User: This minibinder is designed against the ethanolamine utilization protein EutQ. How does it sit on its target?

Target: MGVSLSKLISKSKTSKQAAPEKMGSTPAFKHFSKVQSEFKPPLIANENAFLGDVASSESNDPEKPISCGIYRLEKGTPLVYTYTYHEMKIILEGEFDISDETGQSVHAVAGDVFYFPKGSVITFKTNTYGLAFYTGQRKEGAA

Starting binder: GRRIARALRRMARLMKAEVREQSRTNPEKRLTPEQLARVSAIIEVQIRKYEALARRDRARARENLIQWLRMMSGVLSPEFIAQQIREVRRLLQ

Co-folded model of the target and the binder:
Amino acid sequence: MGVSLSKLISKSKTSKQAAPEKMGSTPAFKHFSKVQSEFKPPLIANENAFLGDVASSESNDPEKPISCGIYRLEKGTPLVYTYTYHEMKIILEGEFDISDETGQSVHAVAGDVFYFPKGSVITFKTNTYGLAFYTGQRKEGAA
Amino acid sequence: GRRIARALRRMARLMKAEVREQSRTNPEKRLTPEQLARVSAIIEVQIRKYEALARRDRARARENLIQWLRMMSGVLSPEFIAQQIREVRRLLQ
Repeated sequence: MGVSLSKLISKSKTSKQAAPEKMGSTPAFKHFSKVQSEFKPPLIANENAFLGDVASSESNDPEKPISCGIYRLEKGTPLVYTYTYHEMKIILEGEFDISDETGQSVHAVAGDVFYFPKGSVITFKTNTYGLAFYTGQRKEGAA
Repeated sequence: GRRIARALRRMARLMKAEVREQSRTNPEKRLTPEQLARVSAIIEVQIRKYEALARRDRARARENLIQWLRMMSGVLSPEFIAQQIREVRRLLQ
């Protein structure tokens, strides 16, 4: 009934051996180590745009999934992307020039964060390369 | 089945031809021979993926293919993309 006093139990079984029922009622978290340096997204568009999802909540929440992954752009053709979902993105390496249809243009470097609203049309360009991590509200593989 | 697969394979051929034409006639979309080969290969890979997905989930294949076509705007003309999107909507209702 109500919130039980977990404190009372946690001592005798220190959290690592948590009862299997607790583990079975909530999916375990997933860990993807060193994604920035070791995950190599495949080419998916133009001659120079690489993108691949790393993880998705789709299997656990098919109605409102989020999916994350790595985007890399090499110097060359700008990528013009129409967002049909909301996405957050952080720049991890290199540089991008990012613009939208409202006339905004930003030179982005590592540490910069972007929100791309559903309905926006975004142009990504780089003079060298850019690497970013994203999380979008969409099914896995839908980018 | 067979009708959708044939239509998607035709679309792949049309896309590759359009990439070559844009590269030839539009300086801003000019590609090297290596780049043309890479783009051609990706078109084949993606179309096969969408063909397979359409057998399992037609609506998802439709949505994903349309998004991908829009991403290819650097190597395809806007008019060609709009035309293909209309065809995808009809084909994968």

Expert: The structures are computed, and every verdict on binding is likewise a prediction drawn from a modelled interface, with nothing measured. The binder's second helix lies along the target loop from Leu43 to Glu47. Its third helix reaches that loop too, along with the strand around target Tyr81, the target's Glu58 and its tail from Lys139 to Ala143.

User: The first trial changes binder Arg60 to Lys. What does the arginine do, and can lysine substitute?

Expert: Arg60 forms a salt bridge with target Glu58, rests against Lys139 and hydrogen-bonds to the Glu140 backbone. The variant ranks lower. Lysine finds no lasting contact, which suggests that charge alone is insufficient and that arginine's longer reach and multiple donors matter.

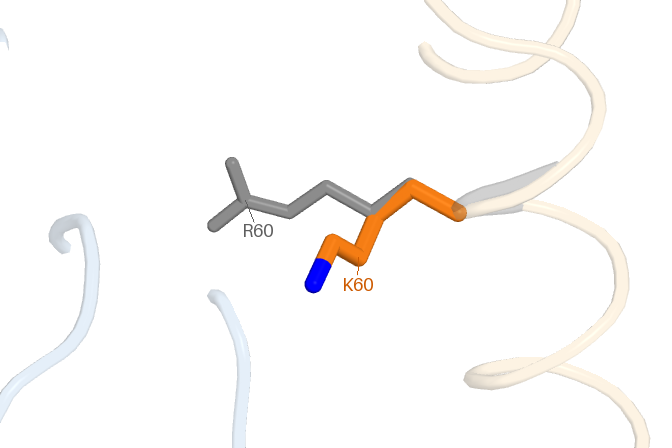
Arg60 to Lys, with the old binder overlaid on the new pose, old side chain gray and new orange; target residues, blue in these close-ups, are too distant to appear. In every panel, a dashed line is a polar contact in that particular model; the description keeps to bonds found in a majority of the models.

User: What about Gln67 to Phe with Trp68 to Val?

Expert: Gln67 lies against target Tyr81 and hydrogen-bonds to it and to the Thr82 backbone, while Trp68 bonds to the target's Ile44 backbone. The pair underperforms badly in silico, and no reliable pose emerges. Neither new side chain can donate a hydrogen bond, a plausible cause, though their effects cannot be separated.

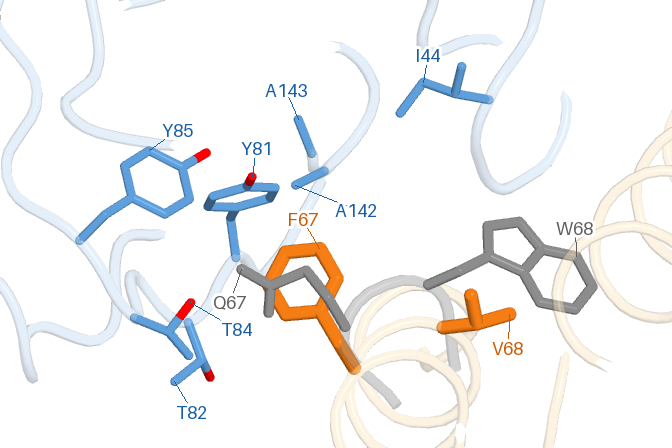
Gln67 to Phe and Trp68 to Val, with target Ile44, Tyr81 and Thr82.

User: And Arg38 to His with Ile42 to Lys?

Expert: Arg38 hydrogen-bonds to the backbone of target Glu47, and Ile42 nestles against target Leu43 and Ile44. The prediction is essentially unchanged. His38 trades that bond for contact with target Leu43 and Phe50, while Lys42 keeps isoleucine's partners and adds a bond to the Leu43 backbone. Gains and losses may cancel, and the starting design remains the template for further trials.

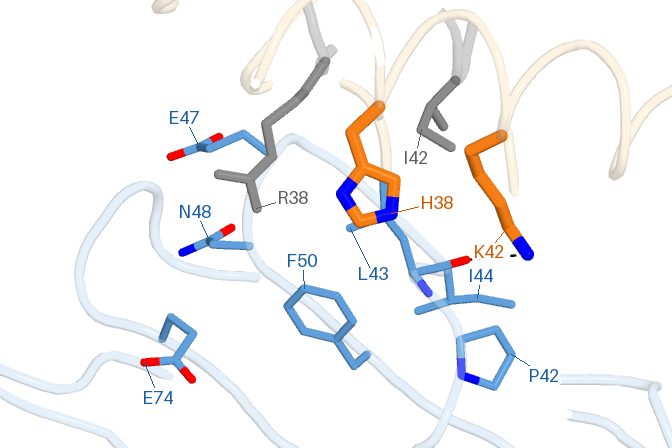
Arg38 to His and Ile42 to Lys, with target Leu43, Ile44, Glu47 and Phe50.

User: How does Val39 to Leu with Val75 to Ser fare?

Expert: Both valines touch target Asn46, and Val39 also meets Glu47. This variant comes out far ahead in the prediction and becomes the template. Leu39 rests on Asn46, Ser75 hydrogen-bonds to it, and binder Asn64 gains a bond to the target's Gly141 backbone. A hydroxyl plausibly suits the polar asparagine better than valine does, but this trial cannot divide the credit.

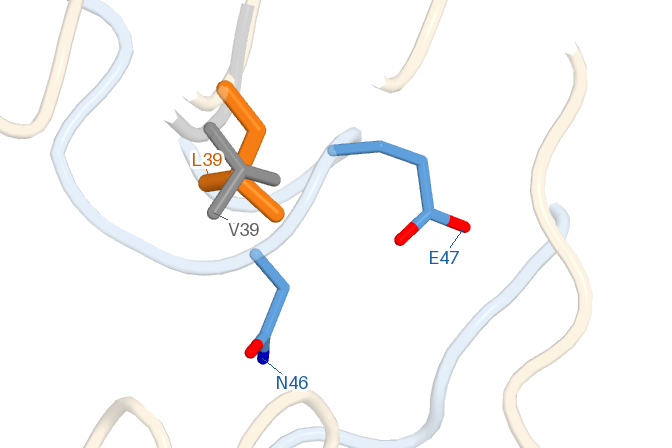
Val39 to Leu, with target Asn46 and Glu47.

User: What happens with Ser75 to Gly alone?

Expert: Ser75 supplies that new hydrogen bond to target Asn46. The modelled interaction gets much weaker. Glycine only grazes Asn46, and a new bond from binder Gln67 to target Thr84 does not compensate. The hydroxyl probably matters, although glycine may also loosen the binder's loop.

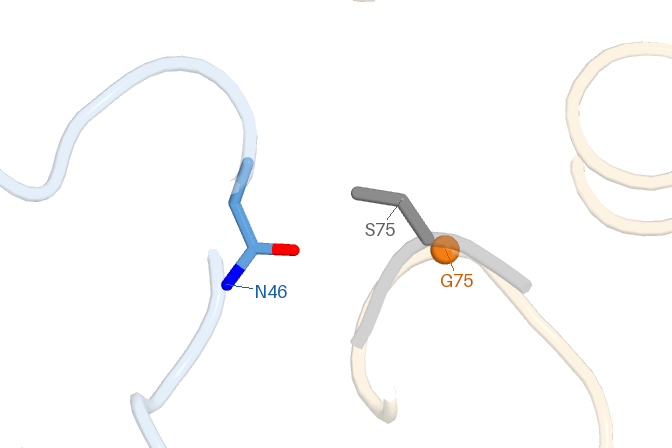
Ser75 to Gly, with target Asn46.

User: Take Gln35 to Lys with Arg70 to Lys.

Expert: Gln35 leans on target Glu47, and Arg70 on target Thr82. The variant ranks about level with the template, which stays. Lys35 touches Glu47 without forming a salt bridge, and Lys70 just brushes target Val80 and Thr82. Both positions seem to tolerate another long polar side chain.

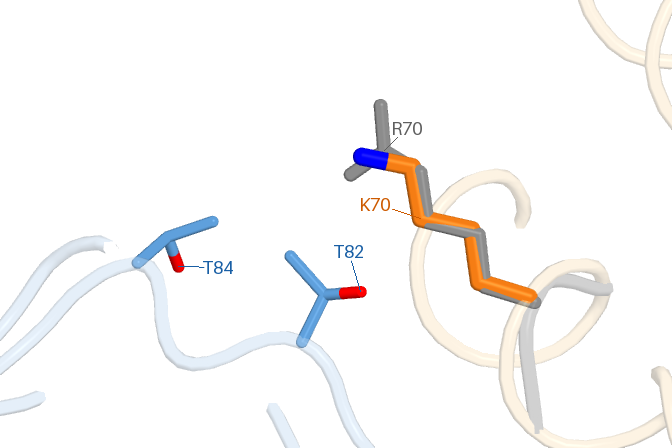
Arg70 to Lys, with target Thr82 and Thr84.

User: What does Met71 to Ile do?

Expert: Met71 sits among target Ile44, Ala45, Leu79 and Tyr81, with its backbone bonded to Asn46. The replacement is predicted to destabilize the complex greatly. Isoleucine keeps the backbone bond, Ala45 and Tyr81, but loses Ile44 and Leu79. Binder Asn64 also lets go of target Gly141, and binder Arg60 sits near the like charge of target Lys139. A short, branched side chain apparently cannot fill this hydrophobic pocket as flexible methionine does.

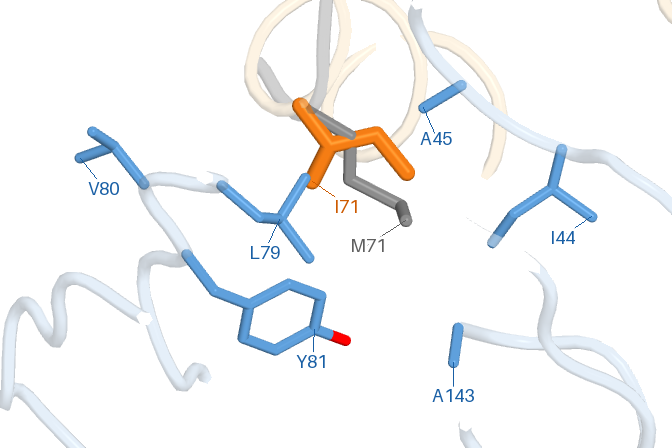
Met71 to Ile, with target Ile44, Ala45, Leu79 and Tyr81.

User: How about Ala37 to Arg with Gln67 to Arg?

Expert: Ala37 has no regular target partner, while Gln67 holds target Tyr81 and the Thr82 backbone. Together the replacements rank far lower. Arg37 stays out of contact. Arg67 spreads over target Tyr81, Tyr85, Ala142 and Ala143 and bonds to Thr84 and the Ala142 backbone, but glutamine's original bonds vanish. Binder Asn64 loses target Gly141, and binder Met71 loses target Ala45. The larger side chain may disturb its neighbors, though it is not tested alone.

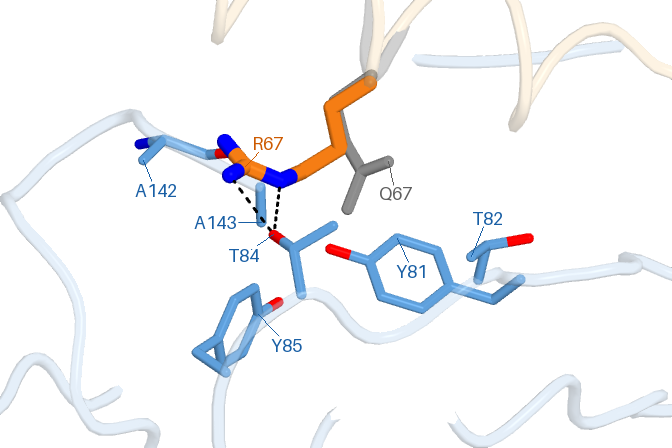
Gln67 to Arg, with target Tyr81, Thr84, Tyr85, Ala142 and Ala143.

User: And Leu39 to Phe with Met71 to Pro?

Expert: Leu39 covers target Asn46, and Met71 fills the pocket beside target Tyr81. The design falls far behind in the prediction, with no trustworthy placement on the target. Proline probably distorts the third helix and underfills the pocket, but Phe39 may contribute too.

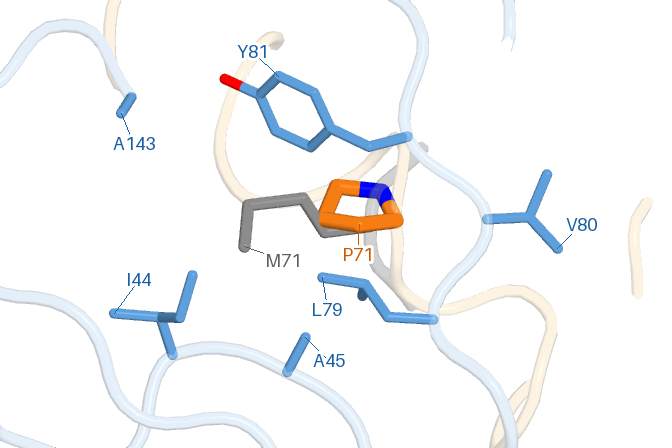
Met71 to Pro, with target Ile44, Ala45, Leu79 and Tyr81.

User: What comes of Arg60 to Leu with Met71 to His?

Expert: Arg60 pairs with target Glu58 and the Glu140 backbone, and Met71 occupies the hydrophobic pocket. The modelled interaction weakens sharply. Leu60 touches only target Lys139, and His71 only target Tyr81. Losing a salt bridge and making the pocket residue more polar could each be costly.

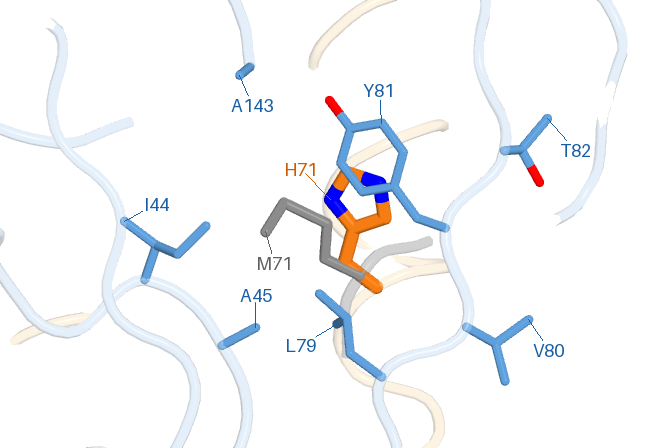
Met71 to His, with target Ile44, Ala45, Leu79 and Tyr81.

User: Consider Asn64 to Ser with Ser73 to Ala.

Expert: Asn64 bonds to the target's Gly141 backbone and lies against Ala142, whereas Ser73 hardly reaches target Val80. This pair ranks well below the template. Ser64 merely skims Ala142, Ala73 stays marginal, and binder Met71 slips off target Ala45. Serine may be too short to hold the target's tail, although an effect of Ala73 on the binder's loop is possible.

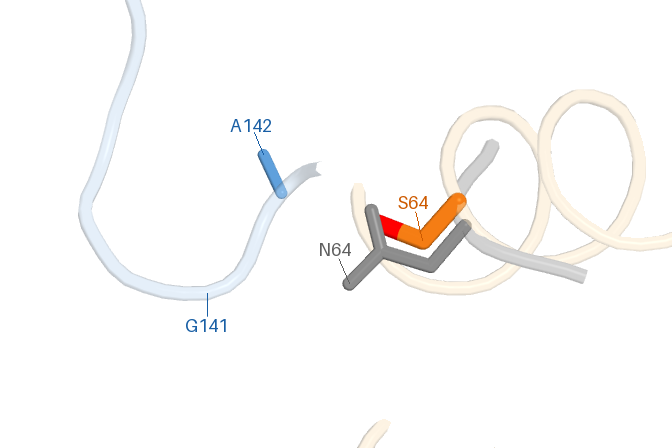
Asn64 to Ser, with target Gly141 and Ala142.

User: What about Gln46 to Glu with Arg60 to Lys?

Expert: Binder Gln46 lightly touches target Leu43 and Ile44, and Arg60 makes the bridge to target Glu58. The variant underperforms heavily in silico, and its pose is uncertain. Lys60 already ranks lower by itself in the starting design, and a negative charge beside two hydrophobic residues may add to the penalty.

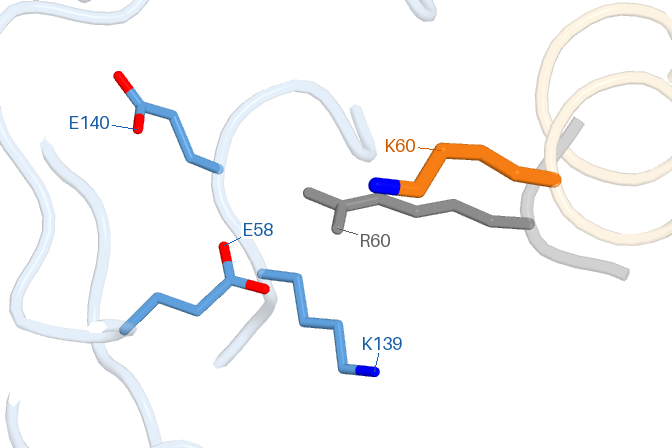
Arg60 to Lys, with target Glu58, Lys139 and Glu140.

User: And Asn64 to Ile with Met71 to Tyr?

Expert: Asn64 holds the target's Gly141 backbone, while Met71 combines pocket contacts with a backbone bond to target Asn46. The prediction puts this pair far behind. Ile64 touches target Ala142 but has no side-chain donor. Tyr71 meets all of methionine's pocket partners plus target Ala143, yet the bond to Asn46 is gone. The missing hydrogen bonds may outweigh the filled pocket, or the rigid ring may fit poorly.

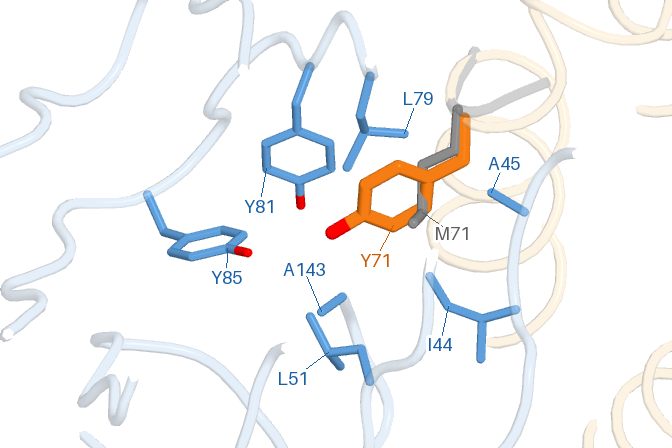
Met71 to Tyr, with target Ile44, Ala45, Leu79, Tyr81 and Ala143.

User: How does Leu39 to Phe fare with Trp68 to Gly?

Expert: Leu39 rests on target Asn46, and Trp68 bonds to the target's Ile44 backbone. The combination is predicted to be strongly destabilizing. Phe39 touches target Asn46 and Glu47, but Gly68 holds nothing. Farther away, binder Arg60 loses target Glu58 and Lys139, and binder Asn64 loses target Gly141. Swapping a large ring for glycine may unsettle the third helix, though Phe39 cannot be cleared.

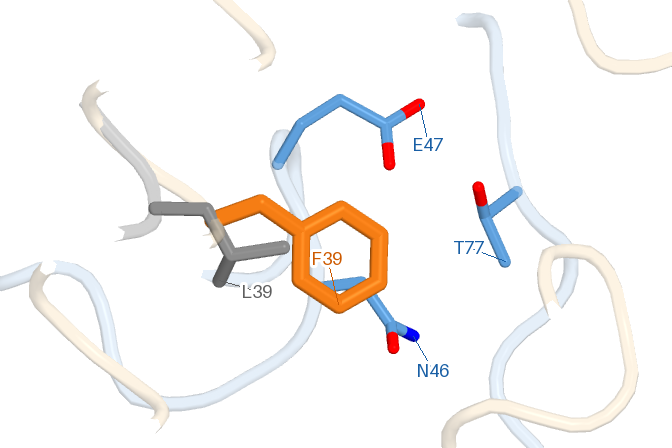
Leu39 to Phe, with target Asn46, Glu47 and Thr77.

User: What of Ile42 to Val with Ser73 to Phe?

Expert: Ile42 lies against target Leu43 and Ile44, and Ser73 is just within reach of target Val80. The result ranks much lower. Val42 keeps both partners, and Phe73 only brushes target Asn46. Binder Asn64 loses target Gly141 and binder Met71 loses target Ala45, hinting at a shifted fit, but the contacts at the replaced positions do not explain so large a drop.

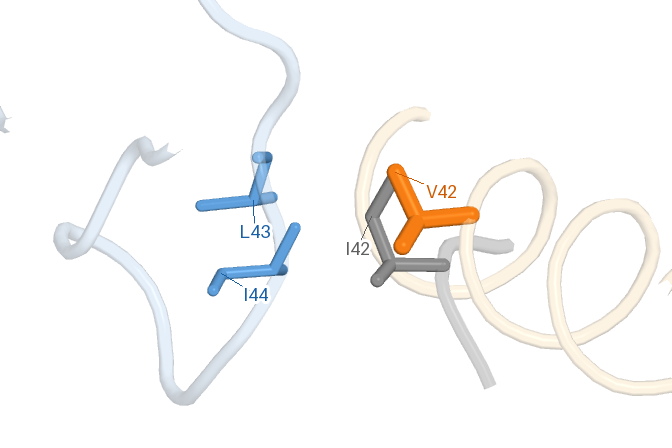
Ile42 to Val, with target Leu43 and Ile44.

User: And Ile42 to Asn alone?

Expert: Ile42 offers only nonpolar contact to target Leu43 and Ile44. The variant outperforms the template in silico and takes its place. Asn42 still touches Leu43 and now hydrogen-bonds to the Ile44 backbone, while binder Gln46 gains a bond to the Leu43 backbone. Although these target side chains are hydrophobic, their backbone appears to offer polar groups that an amide can satisfy.

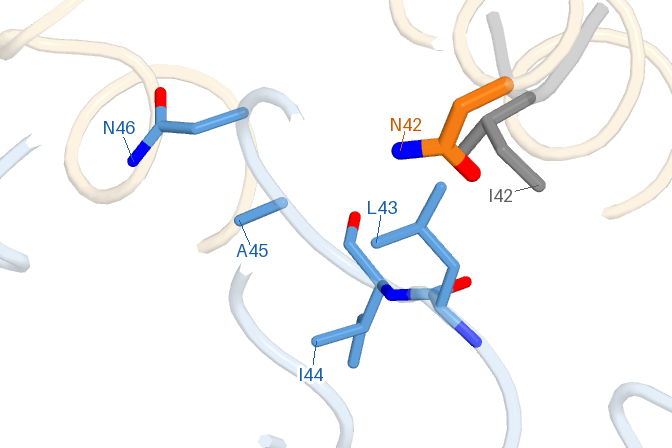
Ile42 to Asn, with target Leu43, Ile44, Ala45 and Asn46.

User: What happens with Gln46 to Phe and Arg60 to Lys?

Expert: Binder Gln46 now bonds to the target's Leu43 backbone and touches Ile44, while Arg60 still pairs with target Glu58. The modelled interaction becomes far weaker. Phe46 keeps only Ile44, and Lys60 again has no stable partner. Binder Asn42 and Asn64 lose their bonds to the target backbone, and binder Met71 loses target Ile44. Both replacements probably erode the polar network.

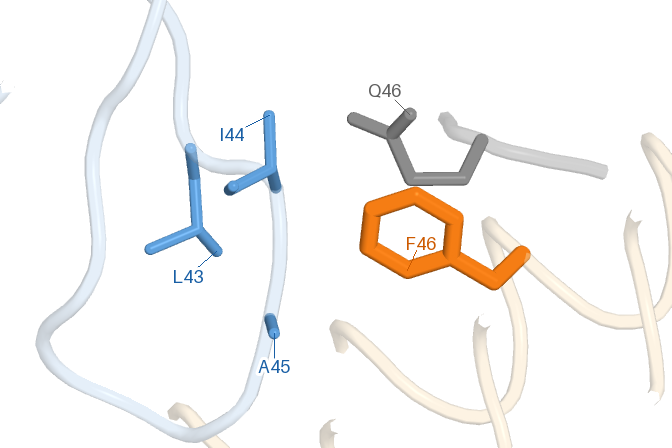
Gln46 to Phe, with target Leu43, Ile44 and Ala45.

User: And Leu39 to Glu with Asn42 to Lys?

Expert: Leu39 covers target Asn46, and Asn42 touches target Leu43 and bonds to the Ile44 backbone. This variant comes out far behind in the prediction, without a dependable pose. Lys42 is tolerated alongside His38 in the earlier trial, so suspicion leans toward Glu39, which could repel target Glu47. Losing the asparagine's bond may also count.

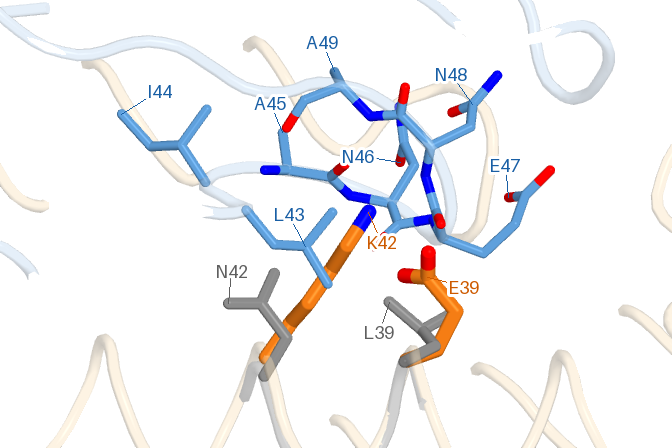
Leu39 to Glu and Asn42 to Lys, overlaid on the earlier design's pose, with target Leu43, Ile44, Asn46 and Glu47.

User: Which design is best overall, and what does this target want?

Expert: The best carries Val39 to Leu, Ile42 to Asn and Val75 to Ser. It ranks far higher than the start, with a confidently predicted interface.

Final binder: GRRIARALRRMARLMKAEVREQSRTNPEKRLTPEQLARLSANIEVQIRKYEALARRDRARARENLIQWLRMMSGSLSPEFIAQQIREVRRLLQ

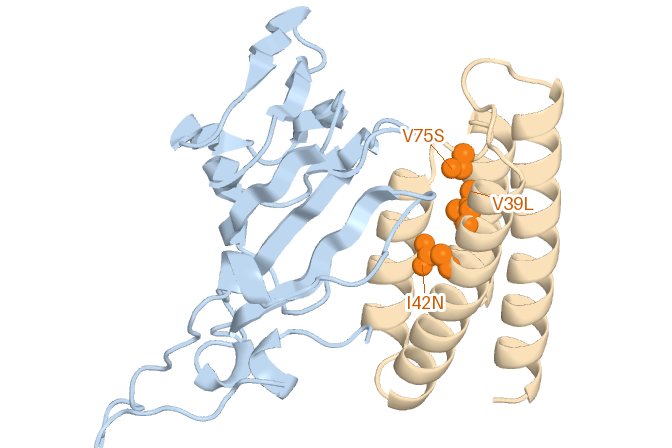
The whole final complex, with the target pale blue, the binder pale orange and side chains that differ from the start as orange spheres.

The predictions favor a hydrophobic anchor surrounded by well-placed hydrogen bonds. The anchor is binder Met71, long and flexible, among target Ile44, Ala45, Leu79 and Tyr81. Binder Arg60 reaches target Glu58 and the Glu140 backbone, which lysine does not reproduce.

Along the target's Leu43 to Glu47 loop, the favored binder has amides at 42 and 46 and Trp68 to bond with the backbone, and Ser75 to bond with Asn46, with Leu39 alongside. Binder Asn64 holds the target's Gly141 backbone, and binder Gln67 holds target Tyr81 and Thr82. The evidence is most direct at binder positions 42, 60, 71 and 75, where single replacements are tested; the rest comes from pairs.

Binder positions 35, 38 and 70 appear more forgiving. The predictions argue against shortening or stiffening the anchor, putting glycine or proline at key contacts, trading hydrogen-bonding side chains for nonpolar ones and, more tentatively, adding acids beside the target loop.